# Antibody Fv design against a Phytophthora retrotransposon gag domain-containing protein

Target sequence: MPKPTTDASWEVEISEKTDRPIRWNGQNWEYYKKLMGLAVRKKDVELFKIMKGDTVFDENWSAAKKEWWEGQQLDFQEIIFSTVCTDMGQQLMELKDGSAMWKFLRDRYEGTANDQTRAMTKRQLYAQLEAARCKPNGNVE

Starting Fv, numbered sequentially along each chain: VH: EVQLVESGGGLVQPGGSLRLSCAASGFTFSKYGMSWVRQAPGKGLEWVSVIWSSGSTYYADSVKGRFTISRHNSKNTLYLQMNSLRAEDTAVYYCARRSYGLDVWGQGTTVTVSS VL: DIVMTQSPSFLSASVGDRVTITCRASQGIVIPRLAWYQQKPGKAPKLLIYAASKLRSGVPSRFSGSGSGTEFTLTISSLQPEDFATYYCQQSSGLPLITFGQGTKLEIK

Here is the predicted structure of the unmutated complex.
């Protein structure tokens, strides 16, 4: 059987242990983003609101709420680090918290931040046009 | 004041069942993950189970299939249902709030499993 | 599975001494979600240090934490009589989700 010509680096590998992305390489941002939303929501609905930007740090919060926020950021870091490849993890390691890491990923991969991102977006579009993962009736056999 | 109070410990025979409760106060219970941690006499701390704010649960291998963690958010109460108890389950059981660490602990409740 | 191993298991020191307790992970911990707890006899543990090096509010400044990867340390810069306790490290960055070290009992001469 011939190998699919569109399976190079567009697949987002999923860990069977965690149901999270694993070793994500920066390709197929929209699918990776969706999977991250599911992973975050599975753990903490309030963290999902932080991820979406619905909850933002407020300097006027009580000390207790600021400590709660810090716990949320540590959880977010853990989830992000468990999903990315080693090179990306090393870049993210320098950032101060999970929200900063997520912002870095969003800014770099969402939209047309650079020529490499634009090329990947075009490649993603062409892959969708040429390949079907599921037919309208859900049968891929 | 943020507080956790365990109850429901006692003496039980091997194979028996027991339900522990942990009453929470002074914080928004539903926004935090909660854990049970136990300590056998003269031994170290052993994590038992966690329930996340989403309701998702995880267990240590030593209790999987026998213990069930649950929470009732409107009652601010965490539970541990312990079935098929064994002598090695004898310990002080702590409930703890999970945030940036296990930052709030109860005083513990003692479970003794003895024939 | 990540196993946390503390050294030493027992430590005897005098008031005023600098004390260091080491915690080693069997696998590297990329996220610094490592915590240190103090437990006195008959009492629940108390969180001292989180995120490897951050001091919890209300904990005396003589306590500090450091480390990354596989090796982490708790340091007491000038031991006080009330520091007699057992100390535990704890990771929650990997699988299994929560793992404690076996503990270090600190005795004061």
């Amino acid at each position: 059987m011939p190998k699919p010509t569109t399976d190079a680096s567009w697949e987002v590998e999923i860990s069977e242990k965690t149901d999270r992305p694993i070793r994500w390489n920066g390709q197929n941002w929209e699918y990776y983003k969706k999977l991250m939303g599911l992973a975050v929501r599975k753990k903490d609905v309030e963290l999902f609101k932080i991820m979406k930007g619905d909850t933002v740090f407020d300097e006027n919060w009580s000390a207790a709420k600021k400590e709660w926020w810090e716990g949320q950021q540590l959880d977010f870091q853990e989830i992000i680090f468990s999903t990315v490849c080693t090179d990306m993890g090393q870049q993210l390691m320098e950032l101060k918290d999970g929200s900063a890491m997520w912002k870095f990923l969003r800014d770099r991969y969402e939209g047309t931040a650079n020529d490499q991102t634009r090329a990947m977006t075009k490649r993603q579009l062409y892959a969708q046009l040429e390949a079907a993962r599921c037919k309208p009736n859900g049968n891929v056999e | 004041e943020v507080q956790l109070v365990e109850s429901g410990g006692g003496l039980v025979q091997p194979g028996g069942s027991l339900r522990l409760s942990c009453a929470a106060s002074g914080f928004t219970f539903s926004k935090y993950g909660m854990s049970w941690v136990r300590q056998a006499p003269g031994k170290g701390l052993e994590w038992v189970s966690v329930i996340w704010s989403s309701g998702s649960t995880y267990y240590a291998d030593s209790v999987k299939g026998r213990f069930t963690i649950s929470r009732h958010n409107s009652k601010n109460t965490l539970y541990l249902q312990m079935n098929s108890l064994r002598a090695e389950d004898t310990a002080v059981y702590y409930c703890a709030r999970r945030s940036y660490g296990l930052d709030v602990w109860g005083q513990g409740t003692t479970v003794t499993v003895s024939s | 599975d990540i196993v946390m191993t503390q050294s030493p298991s027992f430590l005897s020191a005098s008031v005023g001494d600098r004390v260091t307790i080491t915690c080693r992970a069997s696998q590297g911990i990329v996220i610094p979600r490592l915590a240190w707890y103090q437990q006195k006899p008959g009492k629940a543990p108390k969180l001292l240090i989180y995120a490897a090096s951050k001091l919890r509010s209300g904990v005396p400044s003589r306590f500090s934490g450091s480390g990354s990867g596989t090796e982490f340390t708790l340091t007491i810069s000038s031991l006080q009589p009330e520091d007699f306790a057992t100390y535990y490290c704890q990771q929650s960055s990997g699988l299994p989700l929560i793992t404690f070290g076996q503990g270090t009992k600190l005795e004061i001469k």

Nothing here was tested at the bench; all structures and effects on binding are computational predictions.

## Contacts around target Lys43 and Phe81

Binding after the first round's changes, heavy-chain S54Q and light-chain I31Y, is predicted to be much weaker. Originally, Ser54 in CDR-H2 hydrogen-bonds to the backbone of target Lys42 and Lys43, while Ile31 in CDR-L1 rests against target Gln77 and Phe81. Both replacements are larger, but the variant cannot be placed reliably, so crowding is only a possibility. The starting design remains the running best.

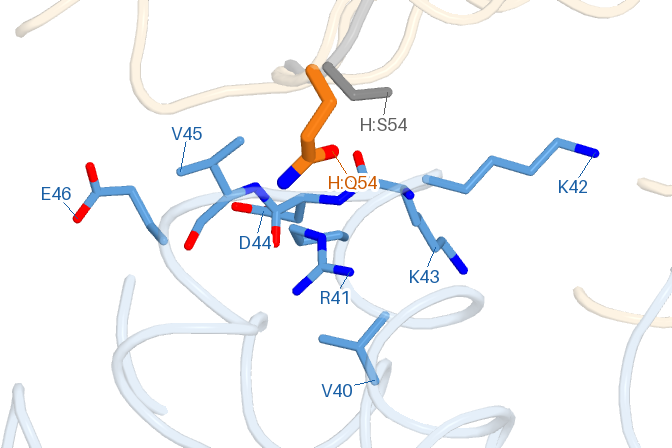
Heavy-chain S54Q near target Lys42, Lys43 and Asp44, overlaid on the earlier pose, with the old side chain gray, the new one orange and target residues blue. In every panel, a dashed line is a polar contact in that particular model; the discussion ignores those that don't recur across predictions.

For light-chain I31N and S57R, the predicted binding is greatly weakened relative to the running best. Asparagine puts a polar amide where Ile31 meets target Phe81, and arginine replaces a CDR-L2 serine that only grazes target Glu67. Lost hydrophobic contact may contribute, although no dependable pose emerges to show it. Both changes are dropped.

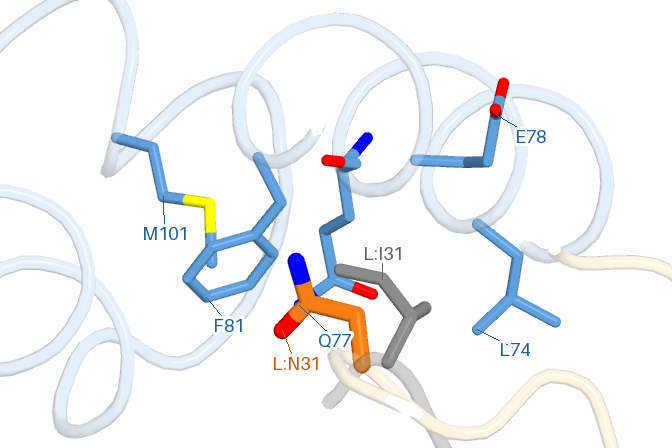
Light-chain I31N near target Gln77 and Phe81, overlaid on the earlier pose.

Following heavy-chain S53N and light-chain K54P, the binder is predicted to bind much more weakly. Ser53 in CDR-H2 had hydrogen-bonded to target Asp44, and Lys54 in CDR-L2 had formed a salt bridge with target Glu70. Proline cannot make that bridge and restricts the backbone, but the pose is uncertain and neither change can be singled out. Neither is kept.

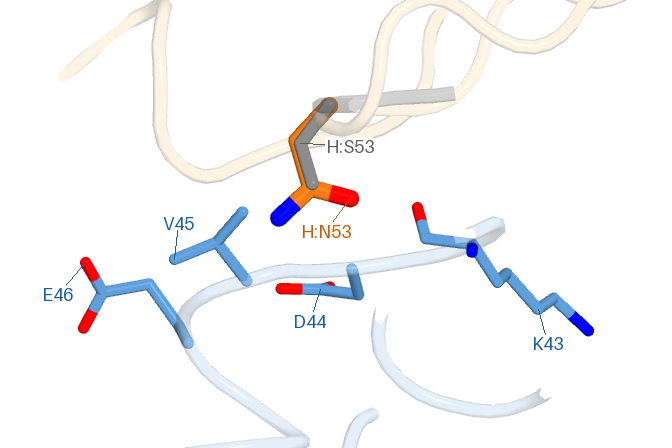
Heavy-chain S53N near target Lys43 and Asp44, overlaid on the earlier pose.

## CDR-H1 and the patch at target Trp68

Binding after heavy-chain K31S and light-chain L95G is predicted to be far weaker. Lys31 in CDR-H1 had lain against target Glu46, with a backbone hydrogen bond to target Trp68, and Leu95 in CDR-L3 had brushed target Thr18. Both side chains shrink, and glycine may loosen its loop, but no reliable pose is available to confirm a cause. The pair is discarded.

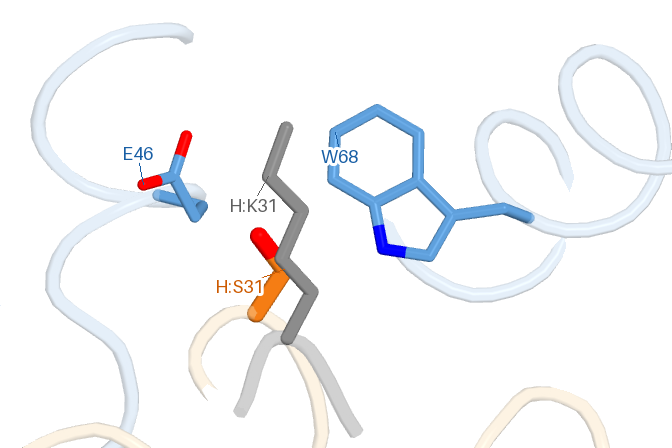
Heavy-chain K31S beside target Glu46 and Trp68.

With heavy-chain Y32M and light-chain I31K, predicted binding falls far below the running best. Methionine removes the CDR-H1 ring that leans on target Trp68, and lysine brings a charge next to target Phe81. Either could be costly; the model again finds no trustworthy pose, and the starting design stands.

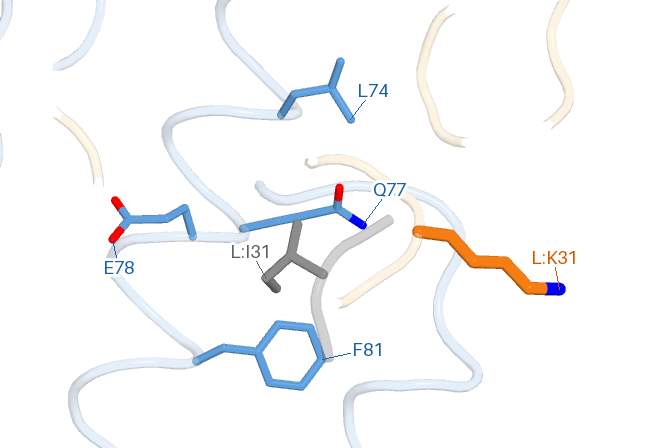
Light-chain I31K near target Gln77, Glu78 and Phe81, overlaid on the earlier pose.

Following heavy-chain K31L and light-chain G94L, the binder is predicted to bind more strongly. Leu31 keeps the target Glu46 contact and backbone bond, adds packing on Trp68, and removes a positive charge near target Lys65. In CDR-L3, where Gly94 made no stable contact, leucine reaches target Lys43, Asp75, Glu78 and Ile79, and its backbone bonds to Glu78. Added packing and reduced repulsion plausibly both help, and both changes are carried forward.

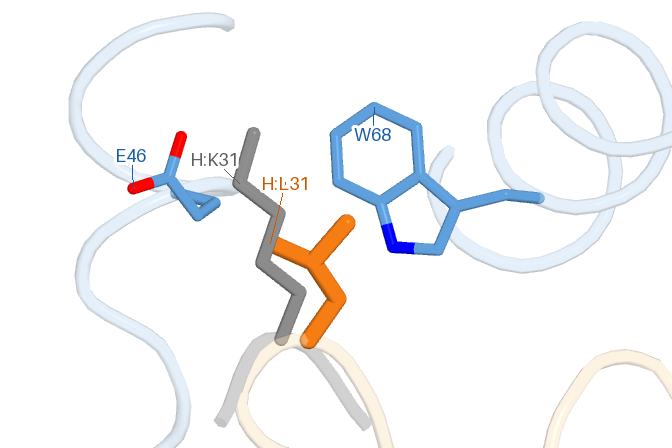
Heavy-chain K31L beside target Glu46 and Trp68.

## The target helix from Glu67 to Glu78 and its neighbours

Binding after heavy-chain S54Q and Y100V is predicted to be stronger. Gln54 gives up serine's side-chain hydrogen bonds but lies along target Lys42 through Val45, retaining the backbone bond to Lys43. In CDR-H3, Tyr100 had touched only target Glu67, whereas the compact valine also meets Glu70 and Leu74, suggesting a closer fit. Heavy-chain Tyr58 gains a hydrogen bond to target Lys43, though light-chain Leu94 loses some packing.

This pair joins the running best. S54Q also appeared in the first round, so that loss probably reflects its partner, light-chain I31Y, or the different background.

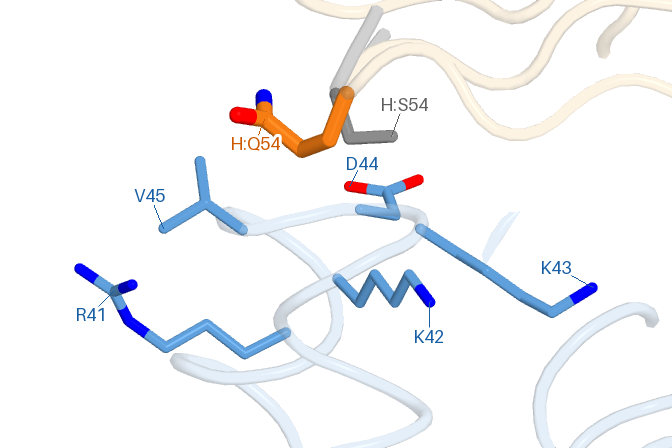
Heavy-chain S54Q beside target Arg41 through Val45.

For heavy-chain Y32W and light-chain L94Y, predicted binding is essentially unchanged relative to the running best. Trp32 contacts target Trp68 as tyrosine did. Leu94 by now only skims target Glu78, while Tyr94 packs against both Glu78 and Arg20. That gain may be offset by heavy-chain Leu31 leaving Trp68 and Gln54 losing its hold on target Lys43. Neither ring is adopted.

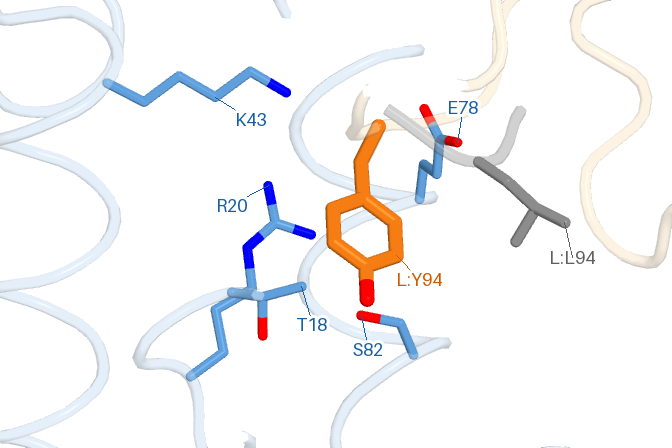
Light-chain L94Y near target Arg20 and Glu78, with the previous binder overlaid on the new pose.

Following heavy-chain V100A and light-chain R56S, the binder is expected to bind about as strongly as before. Alanine keeps only the target Glu70 contact, and in CDR-L2 a salt bridge to target Glu67 becomes a hydrogen bond. New bonds from heavy-chain Ser99 to the backbone of target Glu67 and Trp68 may compensate, as though the smaller residue lets the loop approach. Val100 and Arg56 stay.

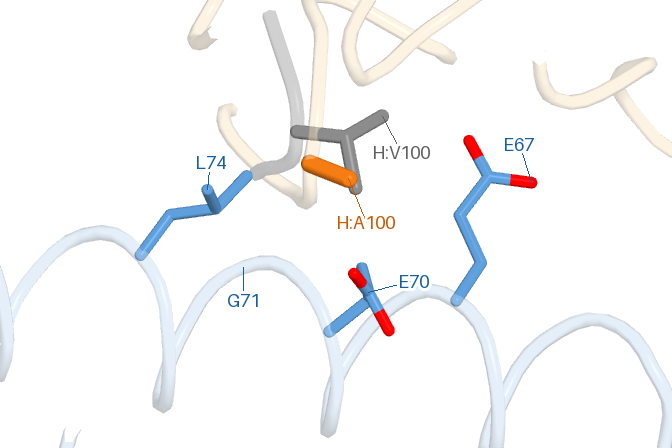
Heavy-chain V100A beside target Glu67, Glu70 and Leu74.

## The flanks at target Trp68 and Phe81

Binding after heavy-chain L31S and light-chain L95Y is predicted to be about the same. Ser31 loses the packing on target Glu46 and Trp68 but preserves the backbone bond, while Tyr95 trades a backbone bond to target Glu78 for packing against it. Serine is thus tolerated here, which suggests that the fourth round's loss involved L95G or the earlier background. The running best is retained.

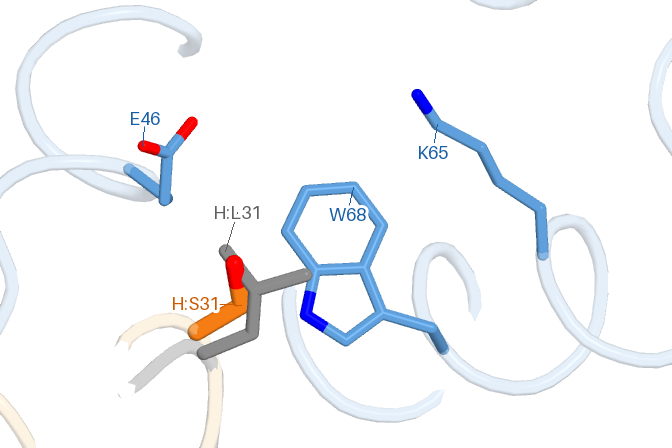
Heavy-chain L31S near target Glu46, Lys65 and Trp68.

With heavy-chain Y58Q and light-chain V30I, predicted binding stays level with the running best. Gln58 in CDR-H2 loses the hydrogen bond to target Lys43. In CDR-L1, Val30 had contacted target Phe81 and Met93, whereas isoleucine scarcely reaches Phe81. The contacts do not explain why these losses cost so little, and neither change is kept.

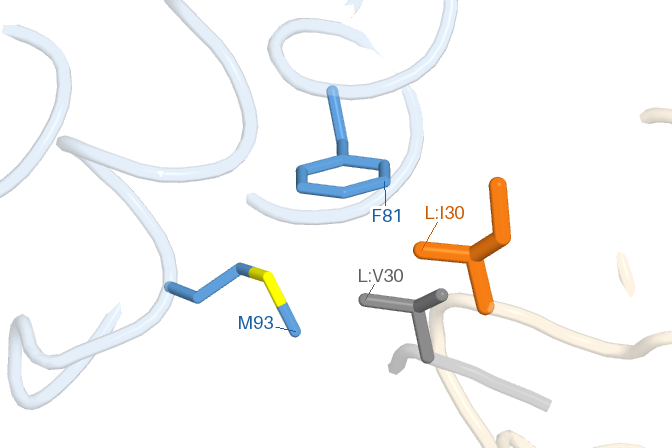
Light-chain V30I beside target Phe81 and Met93.

Following heavy-chain L31Y and Q54K, the binder is expected to bind roughly as before. Tyr31 reproduces leucine's contacts with target Glu46 and Trp68. Lys54 loses the target Asp44 contact but keeps the rest, including the backbone bond to Lys43, so a long side chain may suffice here even with a positive charge. Leu31 and Gln54 remain.

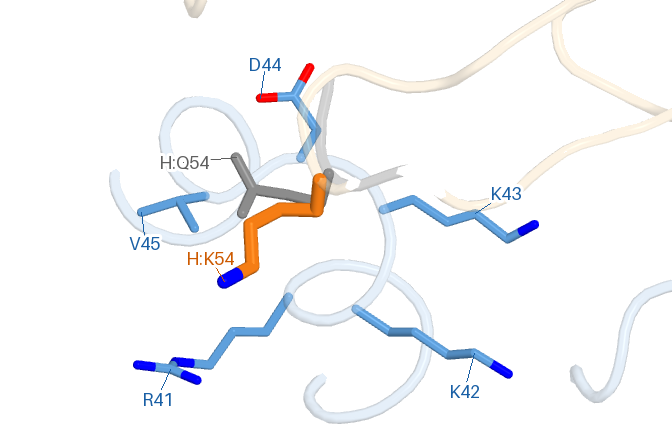
Heavy-chain Q54K beside target Arg41 through Val45.

Binding after light-chain I31T and R56K is predicted to be about the same. Thr31 exchanges target Gln77 and Phe81 for Glu78, and Lys56 preserves the salt bridge to target Glu67. The Ile31 contact with Phe81 therefore looks dispensable in this background. Threonine's branched, isoleucine-like shape might explain why it fares better than tyrosine, asparagine or lysine, but those had different partners and an earlier background. The pair is not adopted.

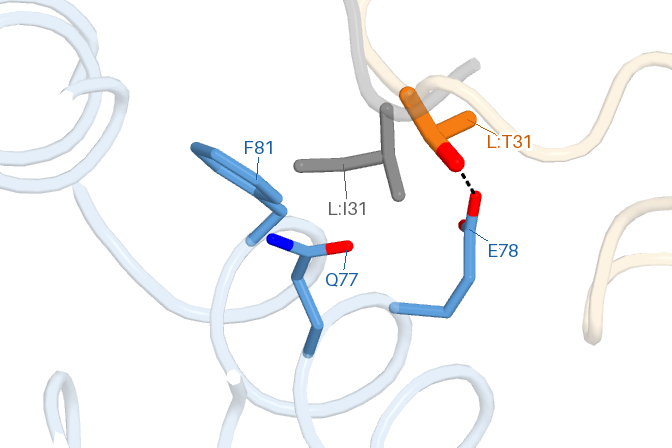
Light-chain I31T beside target Gln77, Glu78 and Phe81.

## Charges around target Lys43, Glu67 and Glu78

For heavy-chain S56D and D103S, predicted binding is improved relative to the running best. Ser56 in CDR-H2 had only slight contact with target Lys42 and Lys43; aspartate packs against Lys43 and forms a salt bridge with it. Ser103 in CDR-H3 removes a negative charge near target Glu67, which now pairs with heavy-chain Arg97. Better charge matching at both sites is the likely reason, and both changes are carried forward.

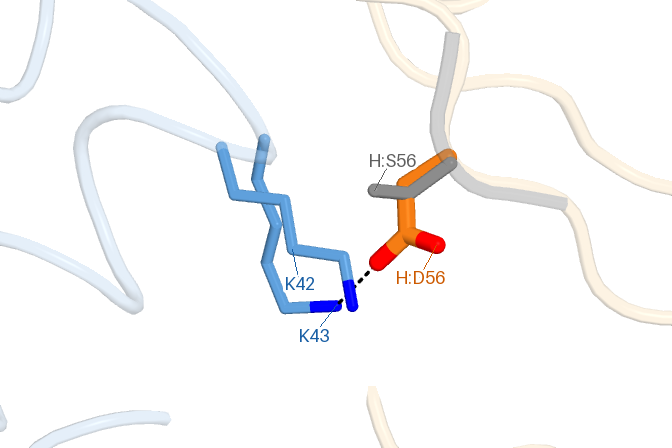
Heavy-chain S56D beside target Lys42 and Lys43.

Following heavy-chain Q54D and light-chain R33H, the binder is predicted to bind far more weakly. The short Asp54 makes only glancing contact with the stretch that glutamine covered, and the salt bridge from Asp56 to target Lys43 disappears. Repulsion from target Asp44 may contribute. In CDR-L1, His33 hydrogen-bonds to target Glu78 and the Leu74 backbone, but loses arginine's salt bridges to Asp75 and Glu78. Either change could account for the loss, and both are rejected.

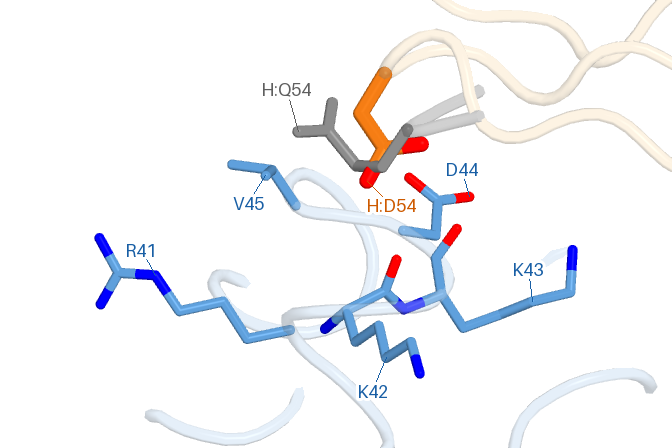
Heavy-chain Q54D beside target Arg41 through Val45.

## The resulting complex

The overall best design carries heavy-chain K31L, S54Q, S56D, Y100V and D103S with light-chain G94L. Its interface is modelled with confidence, and its predicted binding is far better than that of the start.

Final sequence: VH: EVQLVESGGGLVQPGGSLRLSCAASGFTFSLYGMSWVRQAPGKGLEWVSVIWSQGDTYYADSVKGRFTISRHNSKNTLYLQMNSLRAEDTAVYYCARRSVGLSVWGQGTTVTVSS VL: DIVMTQSPSFLSASVGDRVTITCRASQGIVIPRLAWYQQKPGKAPKLLIYAASKLRSGVPSRFSGSGSGTEFTLTISSLQPEDFATYYCQQSSLLPLITFGQGTKLEIK

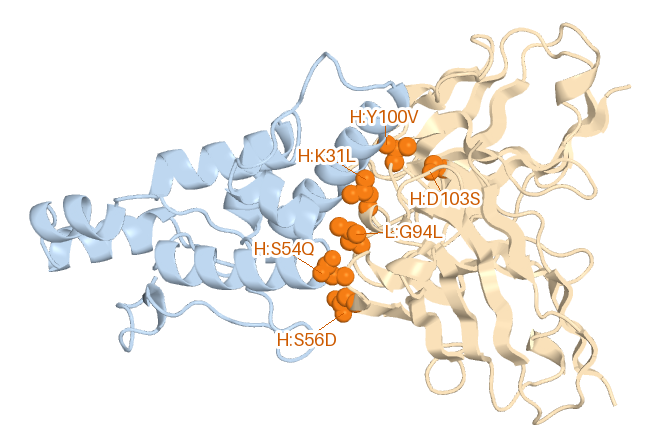
The whole complex, with the target pale blue, the binder pale orange and side chains that differ from the start shown as orange spheres.

## What this target wants from a binder

The predictions favor positive charges facing the target's acidic helix: heavy-chain Arg97 and light-chain Arg56 (or lysine) at Glu67, light-chain Lys54 at Glu70, heavy-chain Arg98 at Asp75, and light-chain Arg33 at Asp75 and Glu78. At target Lys43 they favor heavy-chain Trp52 for packing, an acid at position 56, and a long glutamine or lysine at position 54 with its backbone bond intact.

Around these polar contacts, they favor a small nonpolar residue at heavy-chain 100 by target Glu70 and Leu74, an aromatic ring at heavy-chain 32 against target Trp68, and leucine or tyrosine at light-chain 94 by target Glu78. Heavy-chain 31 accepts leucine, tyrosine or serine, while light-chain Val30 and Ile31 cover target Phe81, with some latitude.

The predictions argue against like charges at heavy-chain 31 and 103. They also counsel caution with heavy-chain Met32, Asn53 and Asp54, and with light-chain His33, Pro54, Arg57, Gly95 and tyrosine, asparagine or lysine at 31. Every change was made as part of a pair, so these preferences for individual residues remain inferences.